A methionine on one of the target's helices offers a binder a flexible, nonpolar foothold, close to a proline-rich loop and the edge of a strand. The target is a uracil-DNA glycosylase-like domain-containing protein from Rhodococcus, or possibly one domain of it.

Target sequence: MLRWRIDTARSIPLFDPDDGGDAARCLVLLESPGPKTMRPGGTNMCSFDNPDRTNPVLKSVFADAGIDRVQCVKWNIVPWAVLDDAGHPVSPTASVLGEAGPYVGELMALLPKLEVVFVLGAKALDGYMRVITASAPTRLLPVIAAPHPSARNAHAPAAARQRLINAALSVATHLEKAPEPRTVLR

Starting minibinder, 70 residues: MSDDLTPEQARQLREDARKLHAAKERFDAGEVVVFEPPEGITSPEAKAEFAKLMNGILMDDEDAEELLAE

In silico complex, binder last:
Amino acid sequence: MLRWRIDTARSIPLFDPDDGGDAARCLVLLESPGPKTMRPGGTNMCSFDNPDRTNPVLKSVFADAGIDRVQCVKWNIVPWAVLDDAGHPVSPTASVLGEAGPYVGELMALLPKLEVVFVLGAKALDGYMRVITASAPTRLLPVIAAPHPSARNAHAPAAARQRLINAALSVATHLEKAPEPRTVLR
Amino acid sequence: MSDDLTPEQARQLREDARKLHAAKERFDAGEVVVFEPPEGITSPEAKAEFAKLMNGILMDDEDAEELLAE
């Protein structure tokens, strides 16, 4: 974490200590930190409890699907806020996704118990696919990909929520399997 | 006896790439999709070949980046 901030000279939120840490079996990937997270008075955490337009929906969907946050680490495909020259949030370019990918690969190496990746939104999926196709070693895991929880589907919000619940239920199915053995032969 | 992929390994990588491409198209249309781990990308040679097959599907060229920079 601190090394990533030094390497990039960027502001990167903390992991939420209420999540699973190195015991996590599911990696939940969103696009990038929201603007409120990094501002004064923000949580400075990548947290299900952030009071934004995304995380309350995701927290509610996880509750409905029966997923305990202690089984997860929630993170972003780009660990830092992506801003234009005027300081406004923008979607990451392919260049930014390429820059961020090695840090996501490093995160996955620190989470040896991961069994599934839950990817939310097109930019998060694009970034994740860049991570697994890079030459650096990265474990290959099942991926459940769902549309971002934002208001992109505002004309049919109940159907959009149900798709997200169905995706989370697929994650829950992976998490109901017995954990991998704790001891790994060399 | 080379580091090259066997014909069966190469066939599997192409099939995995097609499945992932089709899944990406469904996802871009708004569907929830599930990707199983590609079975054949376990060696550096297999990862390099799979990355070539995925080029232009997910890791788009620079022209597409210019068009999507909004």

Structures and outcomes here are computed rather than measured, with each mutation's effect inferred from how a structure prediction model rates the interface.

At the start, binder L20, F35 and L58 meet that methionine, target M129, while a short binder strand pairs with target V143 and A145. Each trial mutates the binder and is compared with the reference, the best design so far.

## Trial 1

Binder K47, in the second helix, hydrogen-bonds to the backbone of target I132. What does K47Y do?

Predicted binding is improved, and Y47 enters the reference. Tyrosine keeps that bond, adds one to the backbone of target S135, and lies against S135, A136, P137 and L140. Its ring probably suits this largely nonpolar loop.

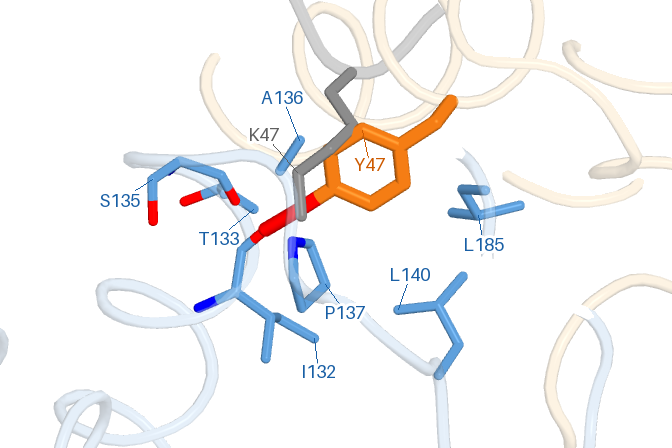
K47Y, with the old side chain gray, the new one orange, and target residues, including I132, S135, P137 and L140, blue. Here and below, any dashes link polar atoms that lie close in one sampled model; the description keeps to bonds found in a majority of the models.

## Trial 2

With binder Y47 resting on that loop and bonding to its backbone, how does Y47Q fare?

It is expected to hurt. Glutamine only grazes target L140 and makes neither bond, suggesting that a polar tip cannot stand in for the aromatic side chain.

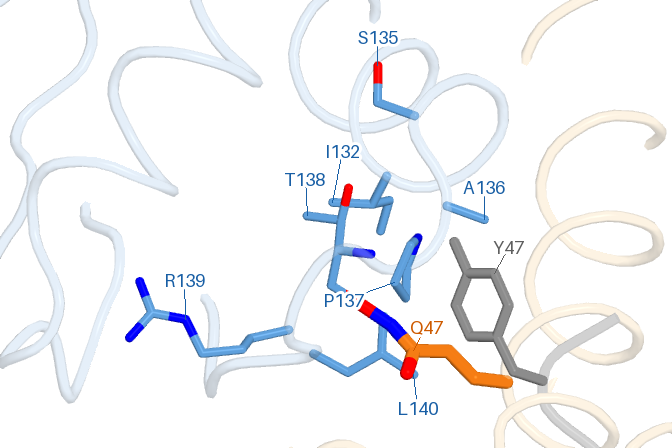
Y47Q beside target I132, S135, P137 and L140.

## Trial 3

Binder A51, in the second helix, sits against target T133. What follows from A51H?

The predicted effect is negative. The variant cannot be placed reliably, so contacts offer no explanation.

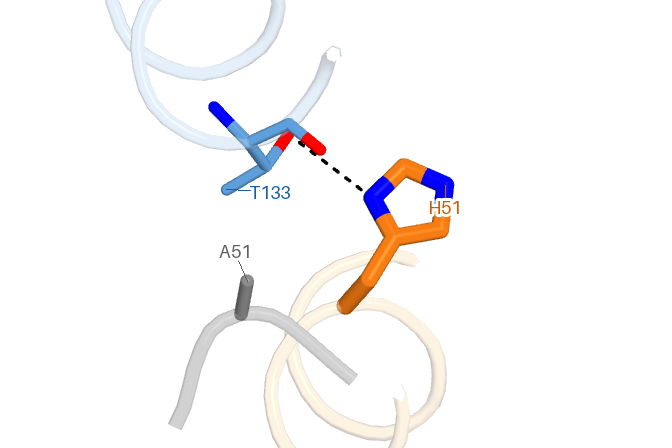
A51H beside target T133.

## Trial 4

Binder loop residue E31 only brushes target A145 and P147. Does E31L change anything?

The variant is inferior by the score. Leucine makes the same marginal contact, leaving the cause unclear.

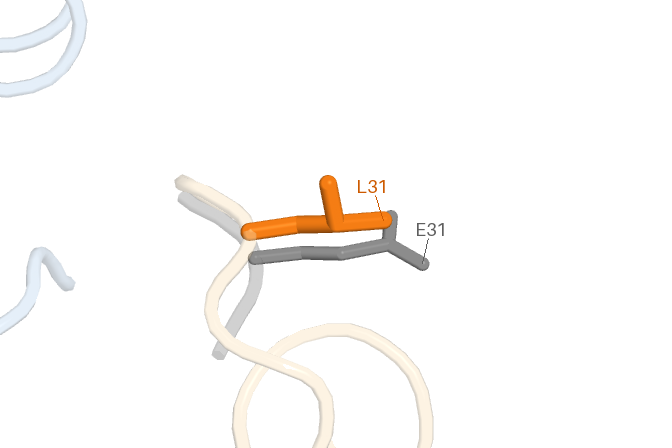
E31L, with no target residue near enough to draw.

## Trial 5

On the binder's strand, V33 and F35 form backbone hydrogen bonds with target A145 and V143 respectively, and F35 also touches L125, V143 and A145. What happens with V33M and F35L together?

The pair is expected to help, and both are carried forward. The backbone bonds persist, and M33 now lies against target L125 and A145, while L35 gives up the ring's packing. Binder E36 gains a hydrogen bond to target H174, and binder V32 loses target A146. Methionine may take over the nonpolar role, but neither mutation can be credited alone.

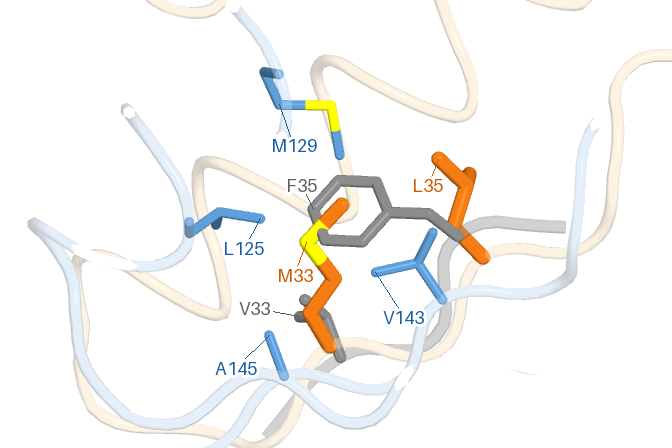
V33M and F35L among target L125, M129, V143 and A145.

## Trial 6

Binder E36, in the loop after the strand, now hydrogen-bonds to target H174. What is the effect of E36K?

Predicted binding is reduced. Lysine finds no lasting partner, perhaps because the histidine favors a hydrogen-bond acceptor over a positive charge.

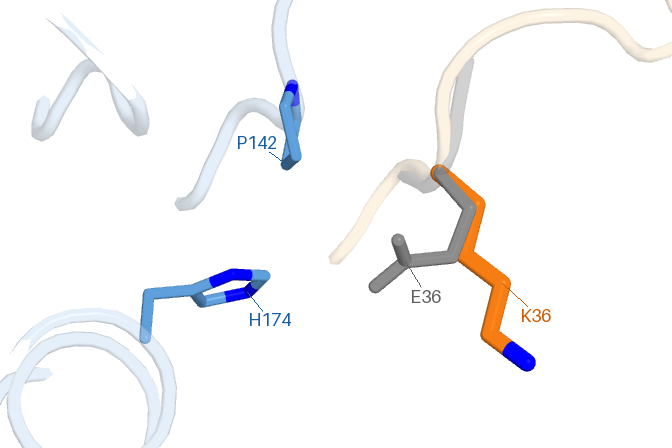
E36K near target P142 and H174.

## Trial 7

Binder E36 reaches target H174, and its neighbor P37 nestles against target L140, L141 and P142. How do E36Y and P37M fare together?

They are expected to hurt greatly, and no dependable binding arrangement emerges. Losing the carboxylate, the proline's rigidity or both could be responsible.

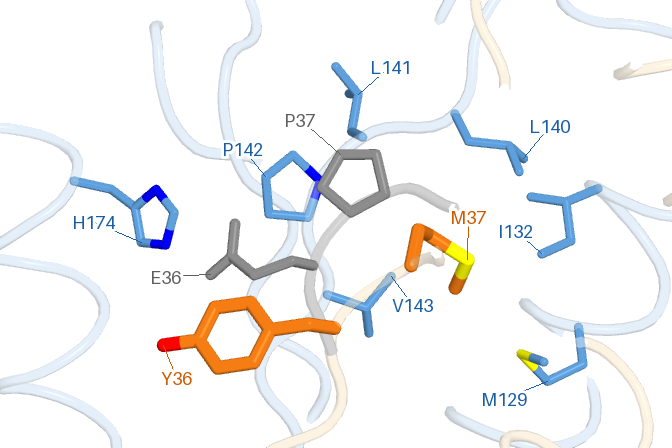
E36Y and P37M near target L140, L141, P142 and H174.

## Trial 8

Binder M33 touches target L125 and A145 from the paired strand. What does M33Y bring?

The predicted effect is strongly negative, and the binder's placement is uncertain. A rigid ring may not fit where valine and flexible methionine both do.

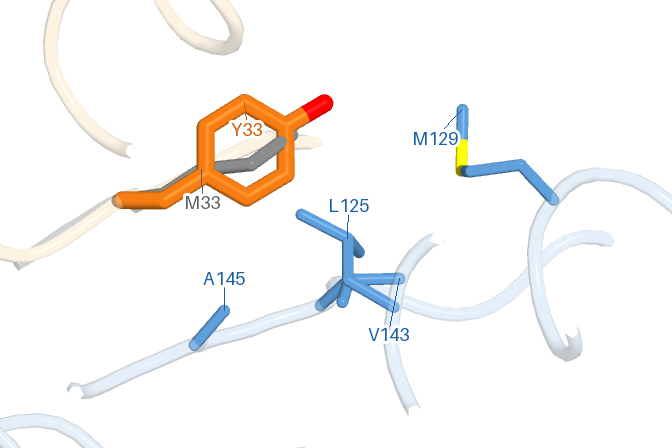
M33Y among target L125, M129, V143 and A145.

## Trial 9

The backbone of binder loop residue G30 hydrogen-bonds to target R163, while binder A51 touches target T133. What comes of combining G30E with A51H?

Predicted binding is reduced. Yet E30 keeps the backbone bond and adds a salt bridge to R163, and H51 both touches and hydrogen-bonds to T133. These contacts do not explain the decline. Since A51H is unfavorable alone, G30E cannot be singled out.

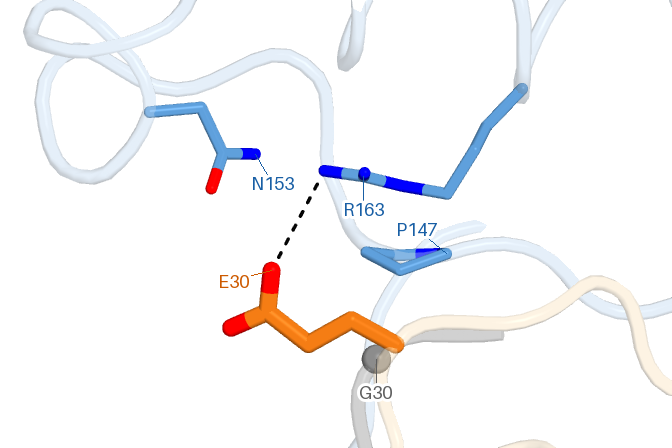
G30E near target P147, N153 and R163.

## Trial 10

Binder Y47 bonds to the backbones of target I132 and S135 and covers the adjoining loop. How does Y47E compare?

It is far inferior by the score. Glutamate touches only target P137; elsewhere, binder G30 loses target R163 and binder P37 loses target L140. A carboxylate cannot donate hydrogen bonds to backbone carbonyls, and its charge probably suits this surface even less than neutral glutamine does.

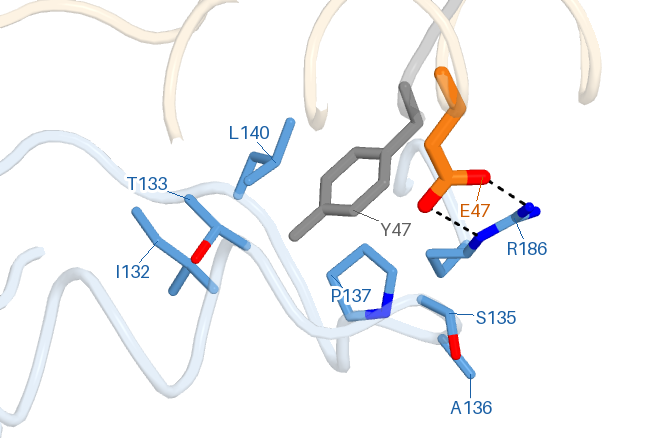
Y47E beside target I132, S135, P137 and L140.

## Trial 11

Binder G30 meets target R163 through its backbone. What happens with G30W?

Predicted binding is sharply reduced, with no trustworthy model of the complex. The loop may need glycine's small size or backbone freedom, which would also fit the trial containing G30E.

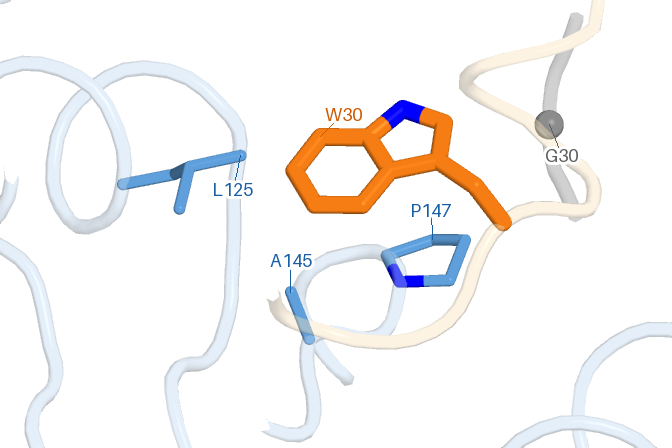
G30W laid onto the reference's pose, near target L125, A145 and P147.

## Trial 12

Binder V32, just before the strand, leans on target R163 and A167. What does V32A do?

This mutation is expected to hurt. Alanine touches target A146 instead, and binder L58 picks up target R130. A lone methyl group is probably too short to reach valine's partners.

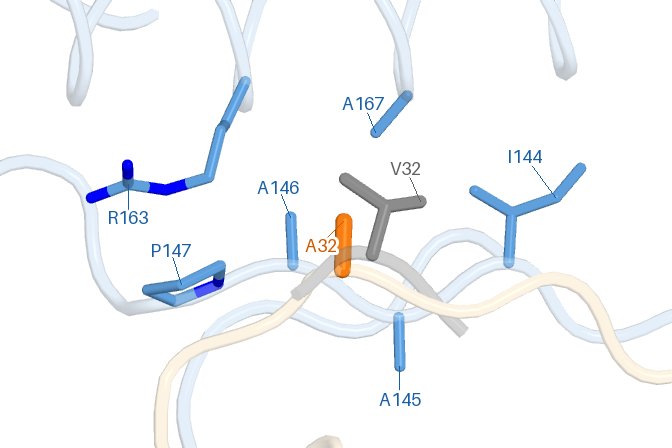
V32A among target A146, R163 and A167.

## Trial 13

Binder M59, in the second helix, scarcely reaches target R130. How does M59F fare?

Predicted binding is greatly improved, and F59 joins the reference. The ring settles against target M129 and R130, plausibly giving the methionine and the arginine's hydrocarbon stem a broad nonpolar face.

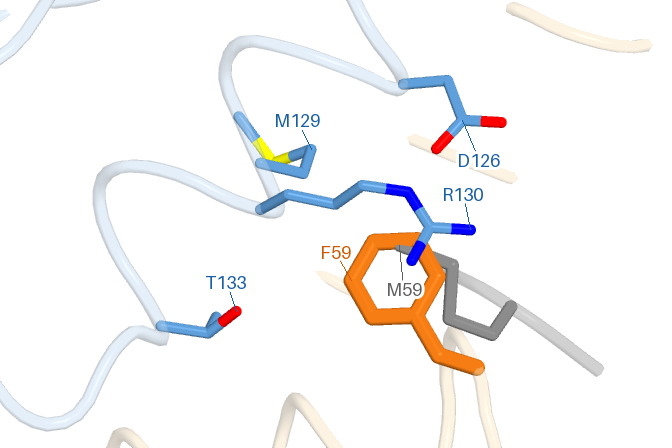
M59F beside target D126, M129, R130 and T133.

## Trial 14

Binder F27, in the first helix, contacts target G121, A122, L125, A145 and A146, and binder A51 meets target T133. What results from F27I with A51T?

The variant is far inferior by the score, and its position on the target is unresolved. Isoleucine may fail to span the ring's patch, though threonine could also contribute.

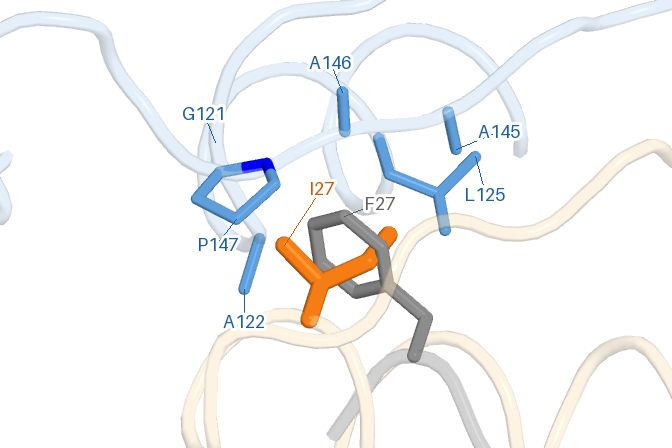
F27I among target G121, A122, L125, A145 and A146.

## Trial 15

Binder P37 fits against target L140, L141 and P142. What is the effect of P37F?

It is expected to hurt badly. Phenylalanine keeps only L140, which binder P38 no longer touches, although binder E36 gains target P142. The bulky ring probably disturbs the fit between the two loops.

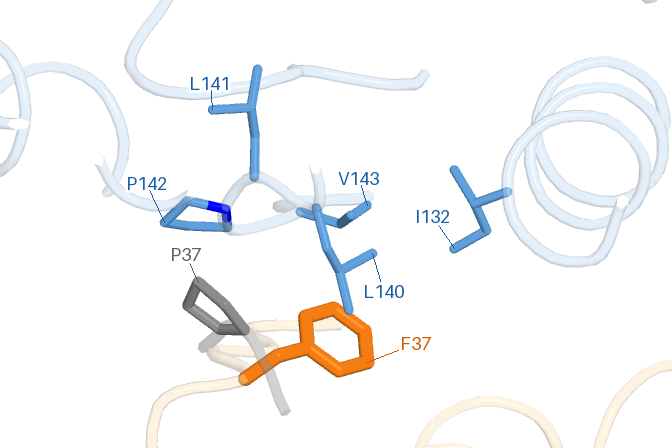
P37F beside target L140, L141 and P142.

## Trial 16

Binder L20, in the first helix, touches target M129, and binder V32 rests on target R163 and A167. How do L20E and V32F perform together?

Their predicted effect is strongly negative, and no contacts can be read reliably. Charge beside the methionine or crowding at position 32 could be the cause.

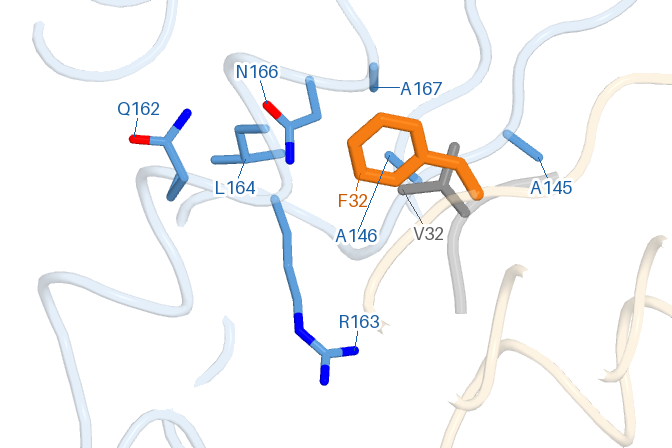
V32F near target A146, R163, N166 and A167.

## Trial 17

Binder P37 contacts target L140, L141 and P142, while binder F59 covers target M129 and R130. What do P37A and F59W do together?

Predicted binding is essentially unchanged, so the reference stays. A37 loses target L140, which binder F50 now touches. W59 keeps both partners, reaches target D126 and hydrogen-bonds to T133. The mutations may each be neutral, or they may cancel.

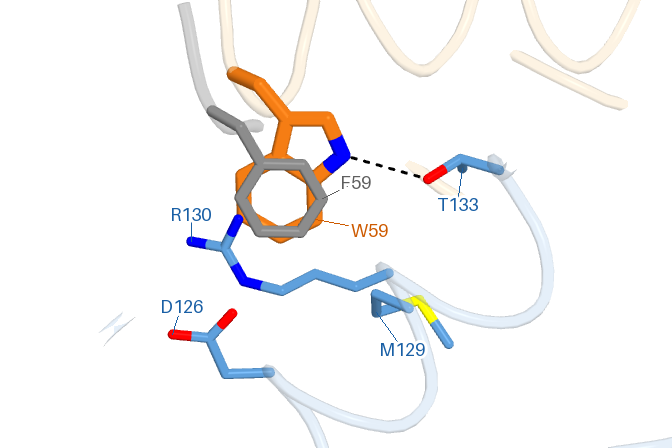
F59W beside target D126, M129, R130 and T133.

## What this target wants

The best design comes from trial 13 and carries K47Y, V33M, F35L and M59F. It is far superior to the start by the score, and its interface is confidently predicted.

Final sequence: MSDDLTPEQARQLREDARKLHAAKERFDAGEVMVLEPPEGITSPEAYAEFAKLMNGILFDDEDAEELLAE

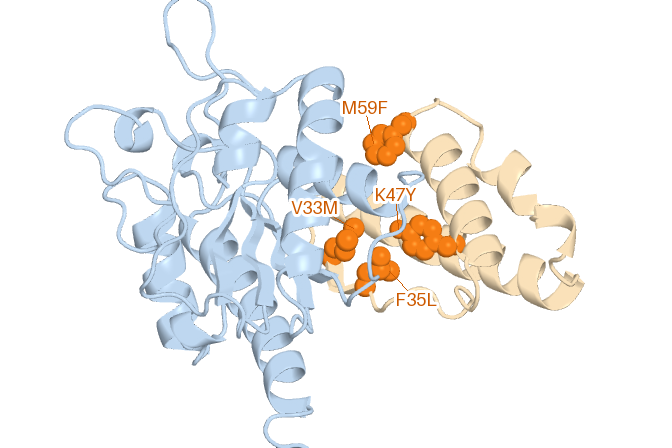
The final complex, with the target pale blue, the binder pale orange, and side chains that differ from the start as orange spheres.

The predictions favor aromatic residues on the binder's second helix: tyrosine at 47, which in the final design covers target P137 and L140 and bonds to the backbones of I132 and T138, and phenylalanine at 59 against target M129 and R130. They also favor a binder strand paired with target V143 and A145, carrying M33 and L35 as a combination.

Around that strand, they prefer valine at 32, glutamate at 36 facing target H174, and a compact residue such as proline at 37. Binder G30 appears worth keeping, as do L20 and F27, though those two are changed only alongside other mutations.

The predictions disfavor lysine, glutamine and glutamate at binder position 47, large rings at 30, 33 and 37, leucine at 31, alanine at 32, lysine at 36 and histidine at 51.